Biochemist: A loop proline of the target, a CinA C-terminal domain-containing protein from leotiomyceta, lies beneath several side chains of this 63-residue minibinder.

The target: MAPTPPPPSPSQSREHNLRRTESVHELASDVVRLLREAGEAVGAAESLTAGEFMAALAAVPGSSATFRGGIVAYATDLKHSLLSVDADLIGRDGVVDGDVVVQMAEGARRATAAQWGVGTTGVAGPDEQDGKAPGTVYVGIASPRRNGSGRAYGPFMFPGPRESVREATVVEALWRLRDEPVADASGRKE

The starting binder: MRVYFVLYPKNPDKPTLEELLDLLYEAYKDALAETDDPEERRAIRRTYRESAGYLKEVYGRRR

Here is the predicted structure of the unmutated complex.
Amino acid sequence: MAPTPPPPSPSQSREHNLRRTESVHELASDVVRLLREAGEAVGAAESLTAGEFMAALAAVPGSSATFRGGIVAYATDLKHSLLSVDADLIGRDGVVDGDVVVQMAEGARRATAAQWGVGTTGVAGPDEQDGKAPGTVYVGIASPRRNGSGRAYGPFMFPGPRESVREATVVEALWRLRDEPVADASGRKE
Amino acid sequence: MRVYFVLYPKNPDKPTLEELLDLLYEAYKDALAETDDPEERRAIRRTYRESAGYLKEVYGRRR
Repeated sequence: MAPTPPPPSPSQSREHNLRRTESVHELASDVVRLLREAGEAVGAAESLTAGEFMAALAAVPGSSATFRGGIVAYATDLKHSLLSVDADLIGRDGVVDGDVVVQMAEGARRATAAQWGVGTTGVAGPDEQDGKAPGTVYVGIASPRRNGSGRAYGPFMFPGPRESVREATVVEALWRLRDEPVADASGRKE
Repeated sequence: MRVYFVLYPKNPDKPTLEELLDLLYEAYKDALAETDDPEERRAIRRTYRESAGYLKEVYGRRR
């Protein structure tokens, strides 16, 4: 299986494999603030993170104005039945896949009637899944700036135990969701 | 402040322990070289040890 193009390094870590970022609470607070200022909302579809991304947003006071909810599509068939992820795609590529996570994000956006959708899928470990090594993760973001179409980030390989993989995924998803509005608007800041 | 490592093995589906430990060690060295902050250096060392130990446990069983 040919992967999507290699992910670009985050703006601060082009040549390094260390991520250094704000706490989950700070990231989530920034996301809530930016979305609130834009008058926009987000919905989520989570697999490996099992609600931890949504919980991070919900922990921010006032988040109900921007965070609409989501679906924990932990079982494979729920990705199709609840999020409309293409069943043939799942059958061919498994669920730890860039195209799957894009469709999860797009499905979350539709299911929650939000402007933004976020998807997470991957292998928290310690066992492999779908032929993918533990720590393999994709994040998807569906954006109103792309008319609701999603973009995949990953595959990331987070070396660590199950709880560390989940936490890194939540951080990466929040960081990317915060960064997408800023990156999309950078041409207008001048 | 959160620190975590991201690795990009040549074959993401089937990386070897040796490849992952090499990538992790290089990432660790680069990370320490970029900061003089003792608290950040401690976090980098702690995360490196945890990640390396986990990789050896998970992939070491195959030997």

How do they meet?

Structural biologist: That proline is Pro159. The binder's opening stretch makes backbone hydrogen bonds to target Asn17, Arg19 and Thr21 on one side and Met157 on the other, while its second helix covers the proline. These structures and outcomes are all computed, so experiments could disagree.

Biochemist: What happens with Tyr4 to Glu in the binder's strand, plus Glu34 to Val in its first helix?

Structural biologist: That mutant is predicted to bind worse. Tyr4 packs against target Arg19, Phe158, Ala168 and Val171. Glutamate gives up much of that and sits near target Glu167, probably repelling it, though Val34 picks up target His16. The starting design remains our template.

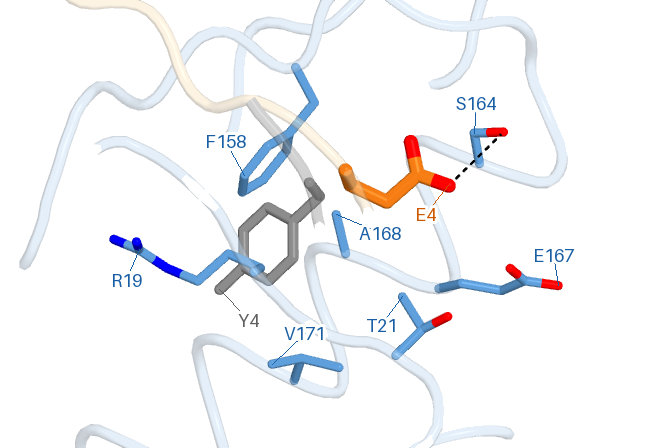
Tyr4 to Glu near Arg19, Ser164 and Glu167, with the old side chain gray, the new one orange and target residues blue. In every panel, a dashed line is a polar contact in that particular model; the text follows the consensus of the predictions, so the two can differ.

Biochemist: And Tyr4 to His, with Glu34 to Asp?

Structural biologist: The calculation favors this pair, which becomes the template. Histidine trades tyrosine's hydrogen bond to target Glu172 for bonds to Thr21 and Glu167. A small polar ring plausibly suits those neighbors. Neither acid at 34 makes steady contact, but the mutations' effects aren't separated.

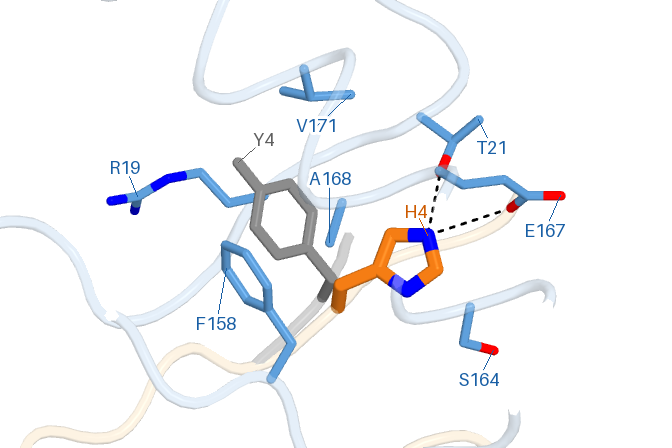
Tyr4 to His among target Thr21, Ser164, Glu167 and Ala168.

Biochemist: Leu23 to Thr, in the first helix?

Structural biologist: It is a poorer predicted binder. Neither residue steadily touches the target, so contacts don't explain it. Threonine may support the helix less well.

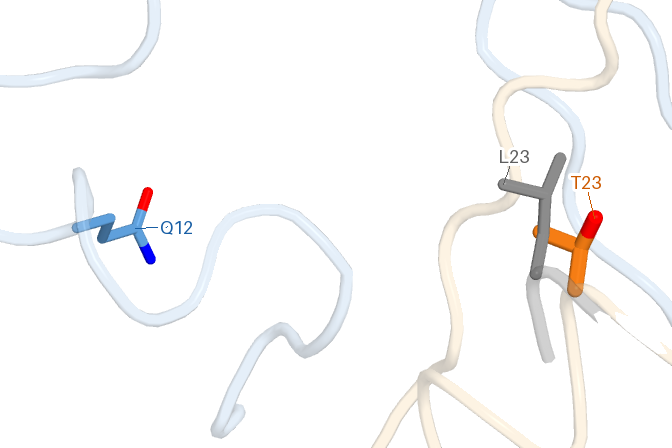
Leu23 to Thr, with target Gln12.

Biochemist: What about His4 to Trp and Asp30 to Asn?

Structural biologist: They are disfavored by the calculation. Tryptophan reaches target Val171 but loses the hydrogen bonds to Thr21 and Glu167, while Asn30 gains packing on Arg14. Added bulk seems not to replace those polar contacts.

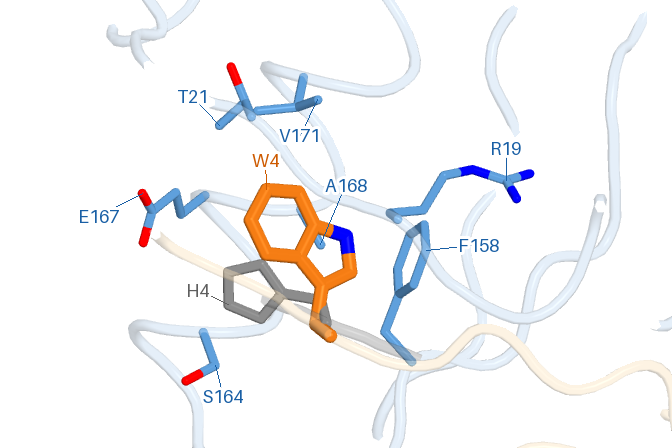
His4 to Trp beside target Arg19, Thr21, Ala168 and Val171.

Biochemist: Leu7 to Val, just beyond the strand?

Structural biologist: This one is predicted to bind better and becomes the template. Both residues bond to the backbone of target Met157 and pack against it and Pro159. With those partners unchanged, I infer that beta-branched valine better suits an extended backbone.

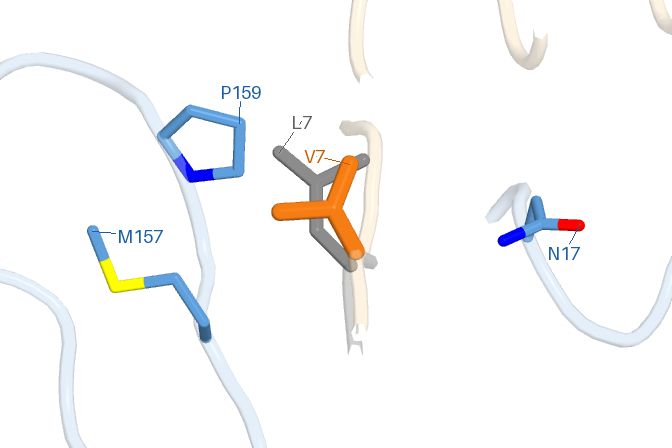
Leu7 to Val beside target Met157 and Pro159.

Biochemist: How about Ser51 to Asn and Arg62 to Met in the second helix, with Arg63 to Gln at the tip?

Structural biologist: Together they make a better predicted binder, so all are carried forward. Position 51 loses its hydrogen bond to the backbone of target Pro159. Position 62 swaps a salt bridge with Glu128 for nonpolar packing on Pro134, and 63 has no steady partner either way. Binder His4 also gains a hydrogen bond to target Ser164. No single mutation can take the credit.

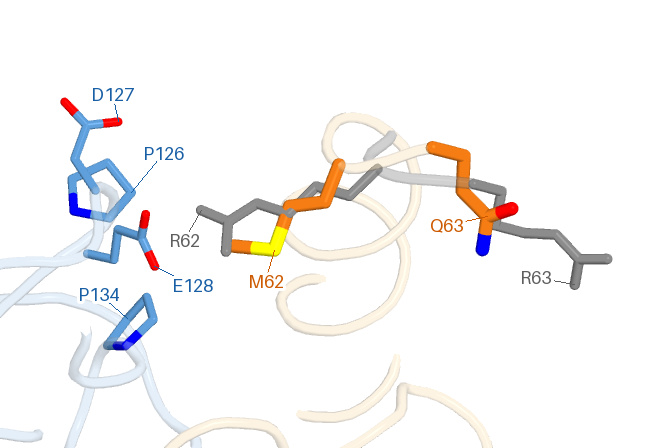
Arg62 to Met and Arg63 to Gln, with target Glu128 and Pro134.

Biochemist: Leu24 to Arg, in the first helix?

Structural biologist: Predicted binding is far worse. Leucine only grazes target Pro159, yet with arginine, which has no steady contact, the binder shifts and His4 loses its bonds to target Thr21 and Ser164. Perhaps the charge disrupts nonpolar packing that positions the binder.

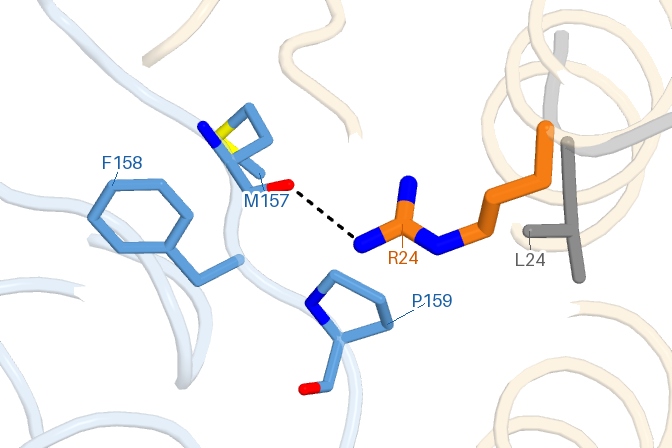
Leu24 to Arg near target Met157, Phe158 and Pro159.

Biochemist: Val58 to Leu, in the second helix?

Structural biologist: The prediction is essentially unchanged, and the template stands. Leucine rests on target Pro126 and Pro134, which valine only brushes, but binder Tyr54 loses Pro126. The changes may cancel.

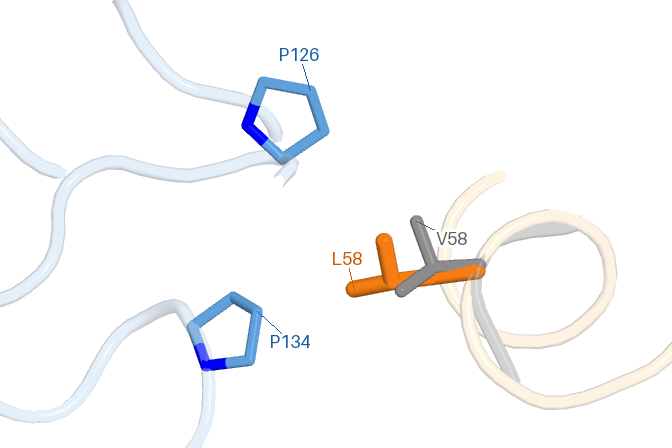
Val58 to Leu beside target Pro126 and Pro134.

Biochemist: Suppose His4 goes back to Tyr, and Val7 to Leu?

Structural biologist: The calculation strongly disfavors that. Tyrosine regains target Phe158, Val171 and Glu172 but gives up hydrogen bonds to Thr21, Ser164 and Glu167. Leucine reaches Pro159, while binder Pro9 loses target Met157. Both reversions may contribute.

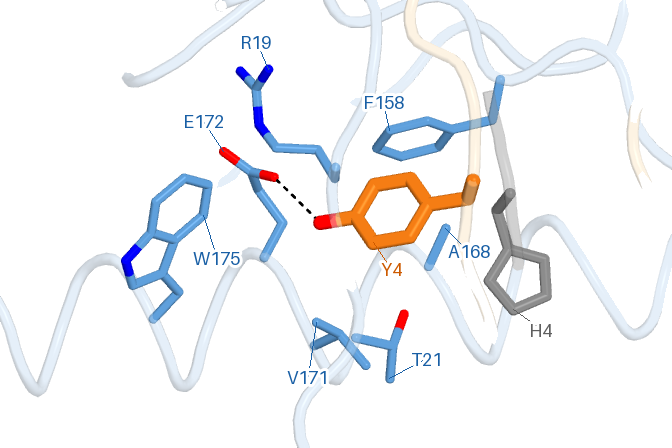
His4 to Tyr near target Phe158, Val171 and Glu172.

Biochemist: Met1 to Phe at the N-terminus, with Glu40 to Asp in the second helix?

Structural biologist: This mutant is predicted to bind worse. Position 1 still packs on target Glu22, and the shorter acid still pairs with Arg20. Binder His4 loses its bond to target Ser164, but the local contacts offer little explanation.

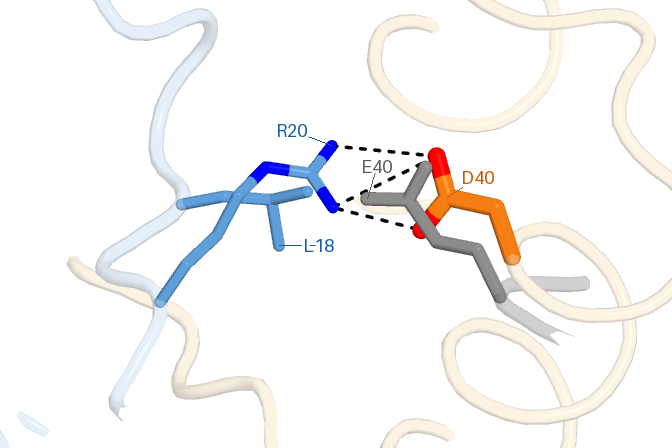
Glu40 to Asp beside target Leu18 and Arg20.

Biochemist: Take Phe5 to Val in the strand, with Ala27 to Leu and Tyr54 to Phe in the helices.

Structural biologist: That is a far poorer predicted binder, with no reliable placement on the target. In the template, Phe5 spans target Leu18 and Pro159, Ala27 meets Asn17, and Tyr54 covers Pro126, Gly160 and Pro161. Shrinking Phe5 or crowding Asn17 could be responsible, but I can't assign the cause.

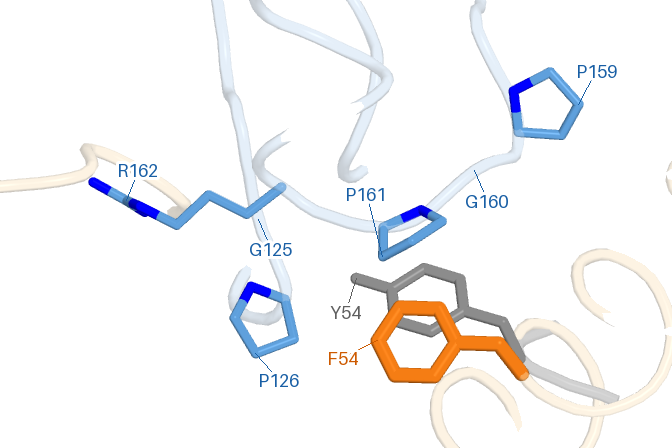
Tyr54 to Phe, with the mutant overlaid on the template's pose, near target Pro126, Gly160 and Pro161.

Biochemist: Phe5 to Met, Asn51 to Asp and, in a loop, Pro15 to Gln?

Structural biologist: The combination is disfavored by the calculation. Methionine keeps target Pro159 but loses Leu18, suggesting the ring bridges them better. Gln15 loosens proline's contact with target Ala133, while Asp51 settles against Pro159.

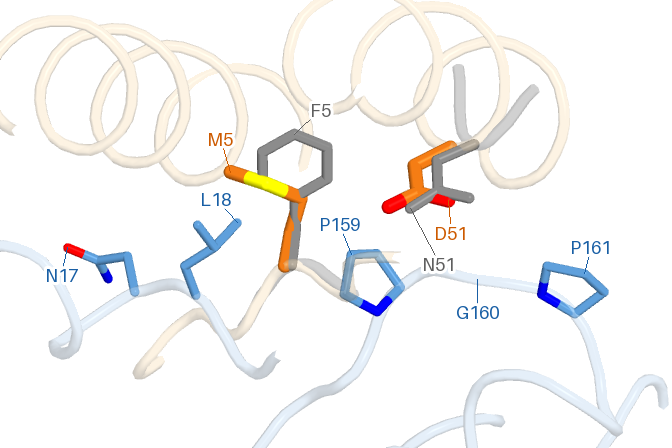
Phe5 to Met and Asn51 to Asp around target Leu18 and Pro159.

Biochemist: What of His4 to Tyr, Asp34 to Glu and Asn51 to Ser?

Structural biologist: They are predicted to bind far worse. Serine recovers its bond to the target Pro159 backbone, and either acid at 34 only skims Glu15. Tyrosine again forfeits histidine's side-chain hydrogen bonds, making it the likeliest cause.

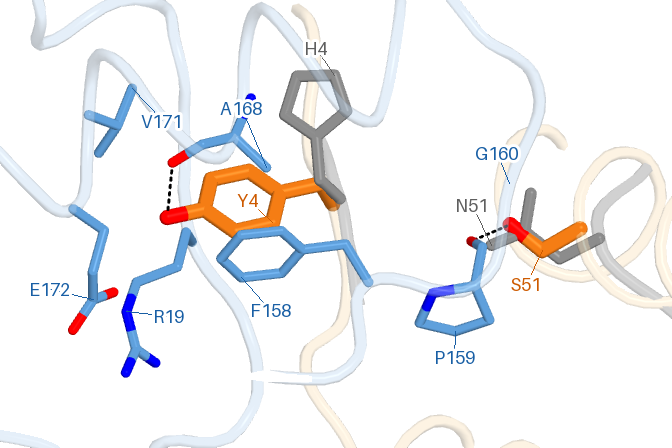
His4 to Tyr and Asn51 to Ser, with target Arg19, Pro159 and Ala168.

Biochemist: Val7 to Leu with Glu40 to Asp?

Structural biologist: A poorer predicted binder results. Asp40 keeps the salt bridge to target Arg20, and leucine adds Pro159 contact, but binder His4 loses target Ser164 and Tyr54 loses Pro126. That fits the earlier preference for valine, though Asp40 may contribute.

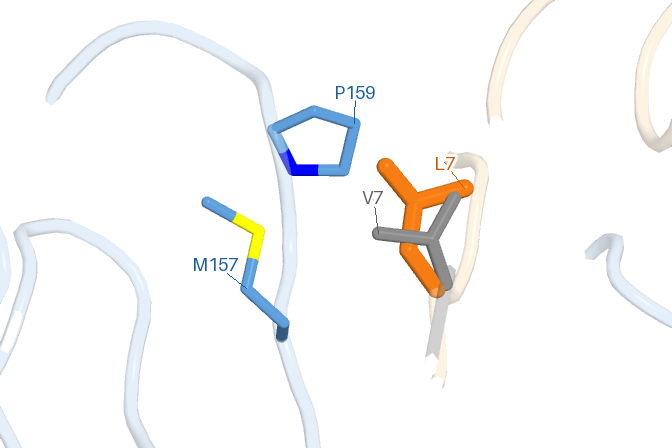
Val7 to Leu against target Met157 and Pro159.

Biochemist: Asp13 to Gly in the loop, with Ile44 to Gly and Tyr54 to Phe in the second helix?

Structural biologist: Predicted binding is worse. The glycines give up packing on target Lys132 and Leu18 respectively, and Gly44 may weaken the helix. Phenylalanine keeps tyrosine's partners, so I suspect the glycines more.

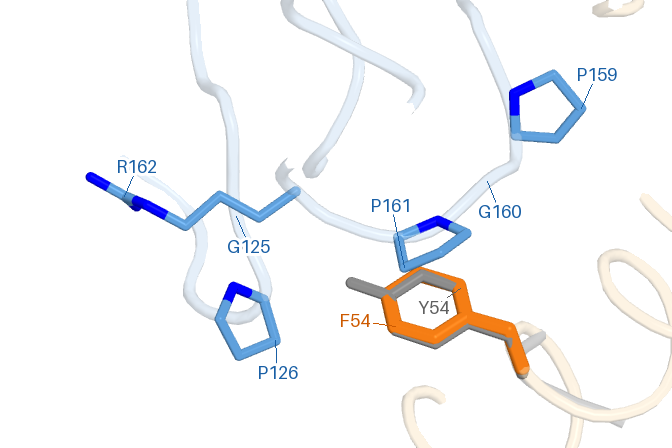
Tyr54 to Phe over target Pro126, Gly160 and Pro161.

Biochemist: Val3 to Ile in the strand, plus Glu40 to Ala?

Structural biologist: The calculation rates it about level, so the template stays. Isoleucine touches target Leu18 more lightly than valine, and alanine removes the salt bridge to Arg20. That bridge looks dispensable, unless Ile3 compensates.

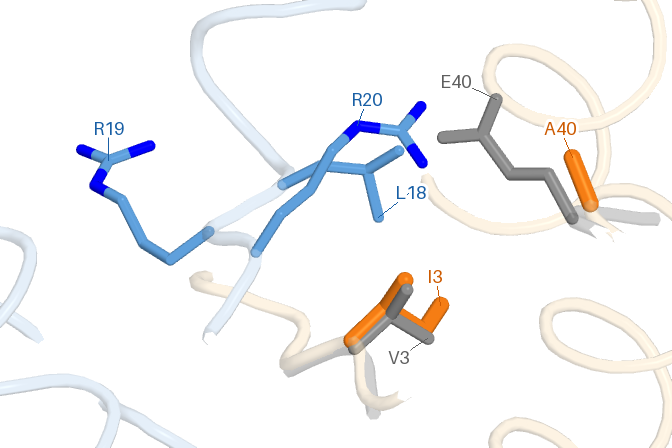
Val3 to Ile and Glu40 to Ala near target Leu18, Arg19 and Arg20.

Biochemist: Val7 to Leu with Tyr54 to Ile?

Structural biologist: This pair is predicted to bind worse. Leucine again adds target Pro159, while isoleucine keeps Gly160 and Pro161 but loses Pro126. Aromatic rings pack well against prolines, though Leu7 alone could account for the decline.

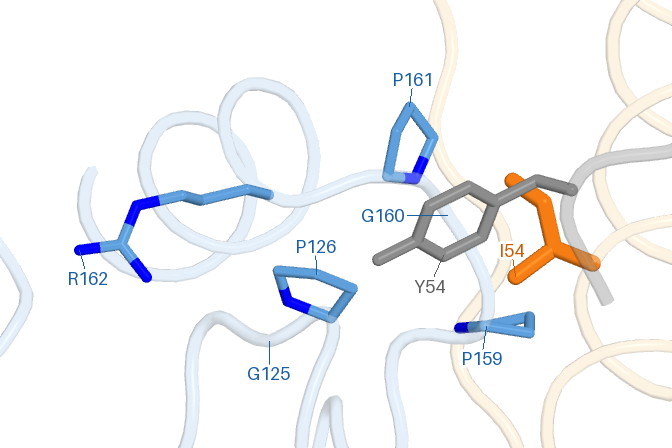
Tyr54 to Ile near target Pro126, Gly160 and Pro161.

Biochemist: And Leu24 to Gln?

Structural biologist: It is strongly disfavored by the calculation. Glutamine grazes target Pro159 as leucine does, and binder His4 loses target Ser164. Since neutral glutamine suffers as arginine does, losing a hydrophobic side chain probably matters more than charge.

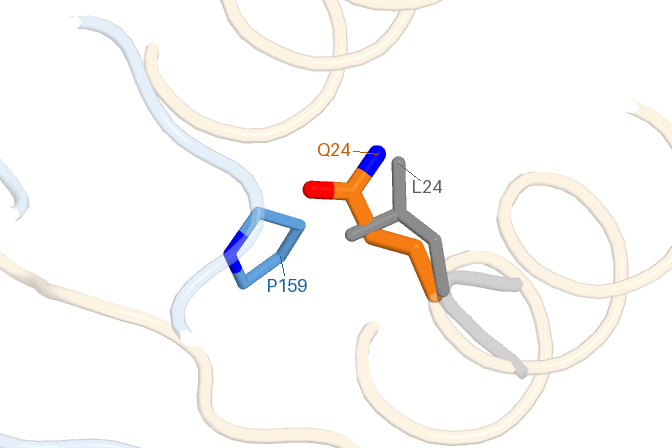
Leu24 to Gln beside target Pro159.

Biochemist: Which design comes out best?

Structural biologist: The template carrying His4, Val7, Asp34, Asn51, Met62 and Gln63. It is predicted to bind far better than the start, with a confidently modelled interface.

Its sequence: MRVHFVVYPKNPDKPTLEELLDLLYEAYKDALADTDDPEERRAIRRTYRENAGYLKEVYGRMQ

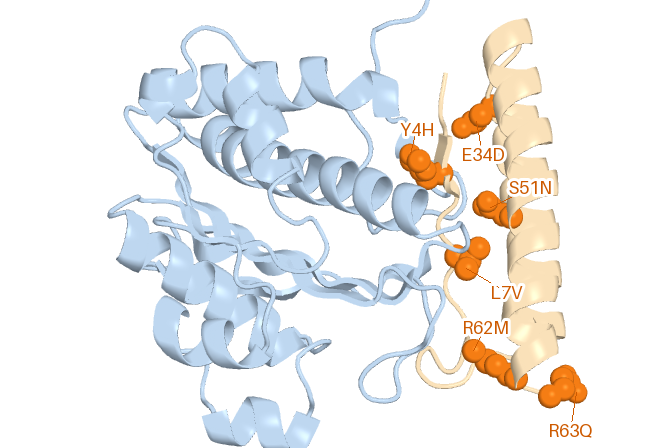
The final complex, with the target pale blue, the binder pale orange and side chains that differ from the start as orange spheres.

Biochemist: So what does this target want from a binder?

Structural biologist: The predictions favor an extended segment pairing with the target backbone at Asn17, Arg19, Thr21 and Met157. Along it, they favor histidine at binder position 4 for target Thr21, Ser164 and Glu167, phenylalanine at 5 across Leu18 and Pro159, and valine at 7 against Met157. The best design also lays Tyr54 and Met62 on the target's prolines. Only Val7 wins as a lone mutation, so the other assignments are less certain.

They also favor keeping binder Leu24 and Leu23, despite their scant target contact, whereas the salt bridge from position 40 seems optional. Avoid polar replacements for those leucines, leucine at 7, and probably an acid or a larger aromatic ring at 4.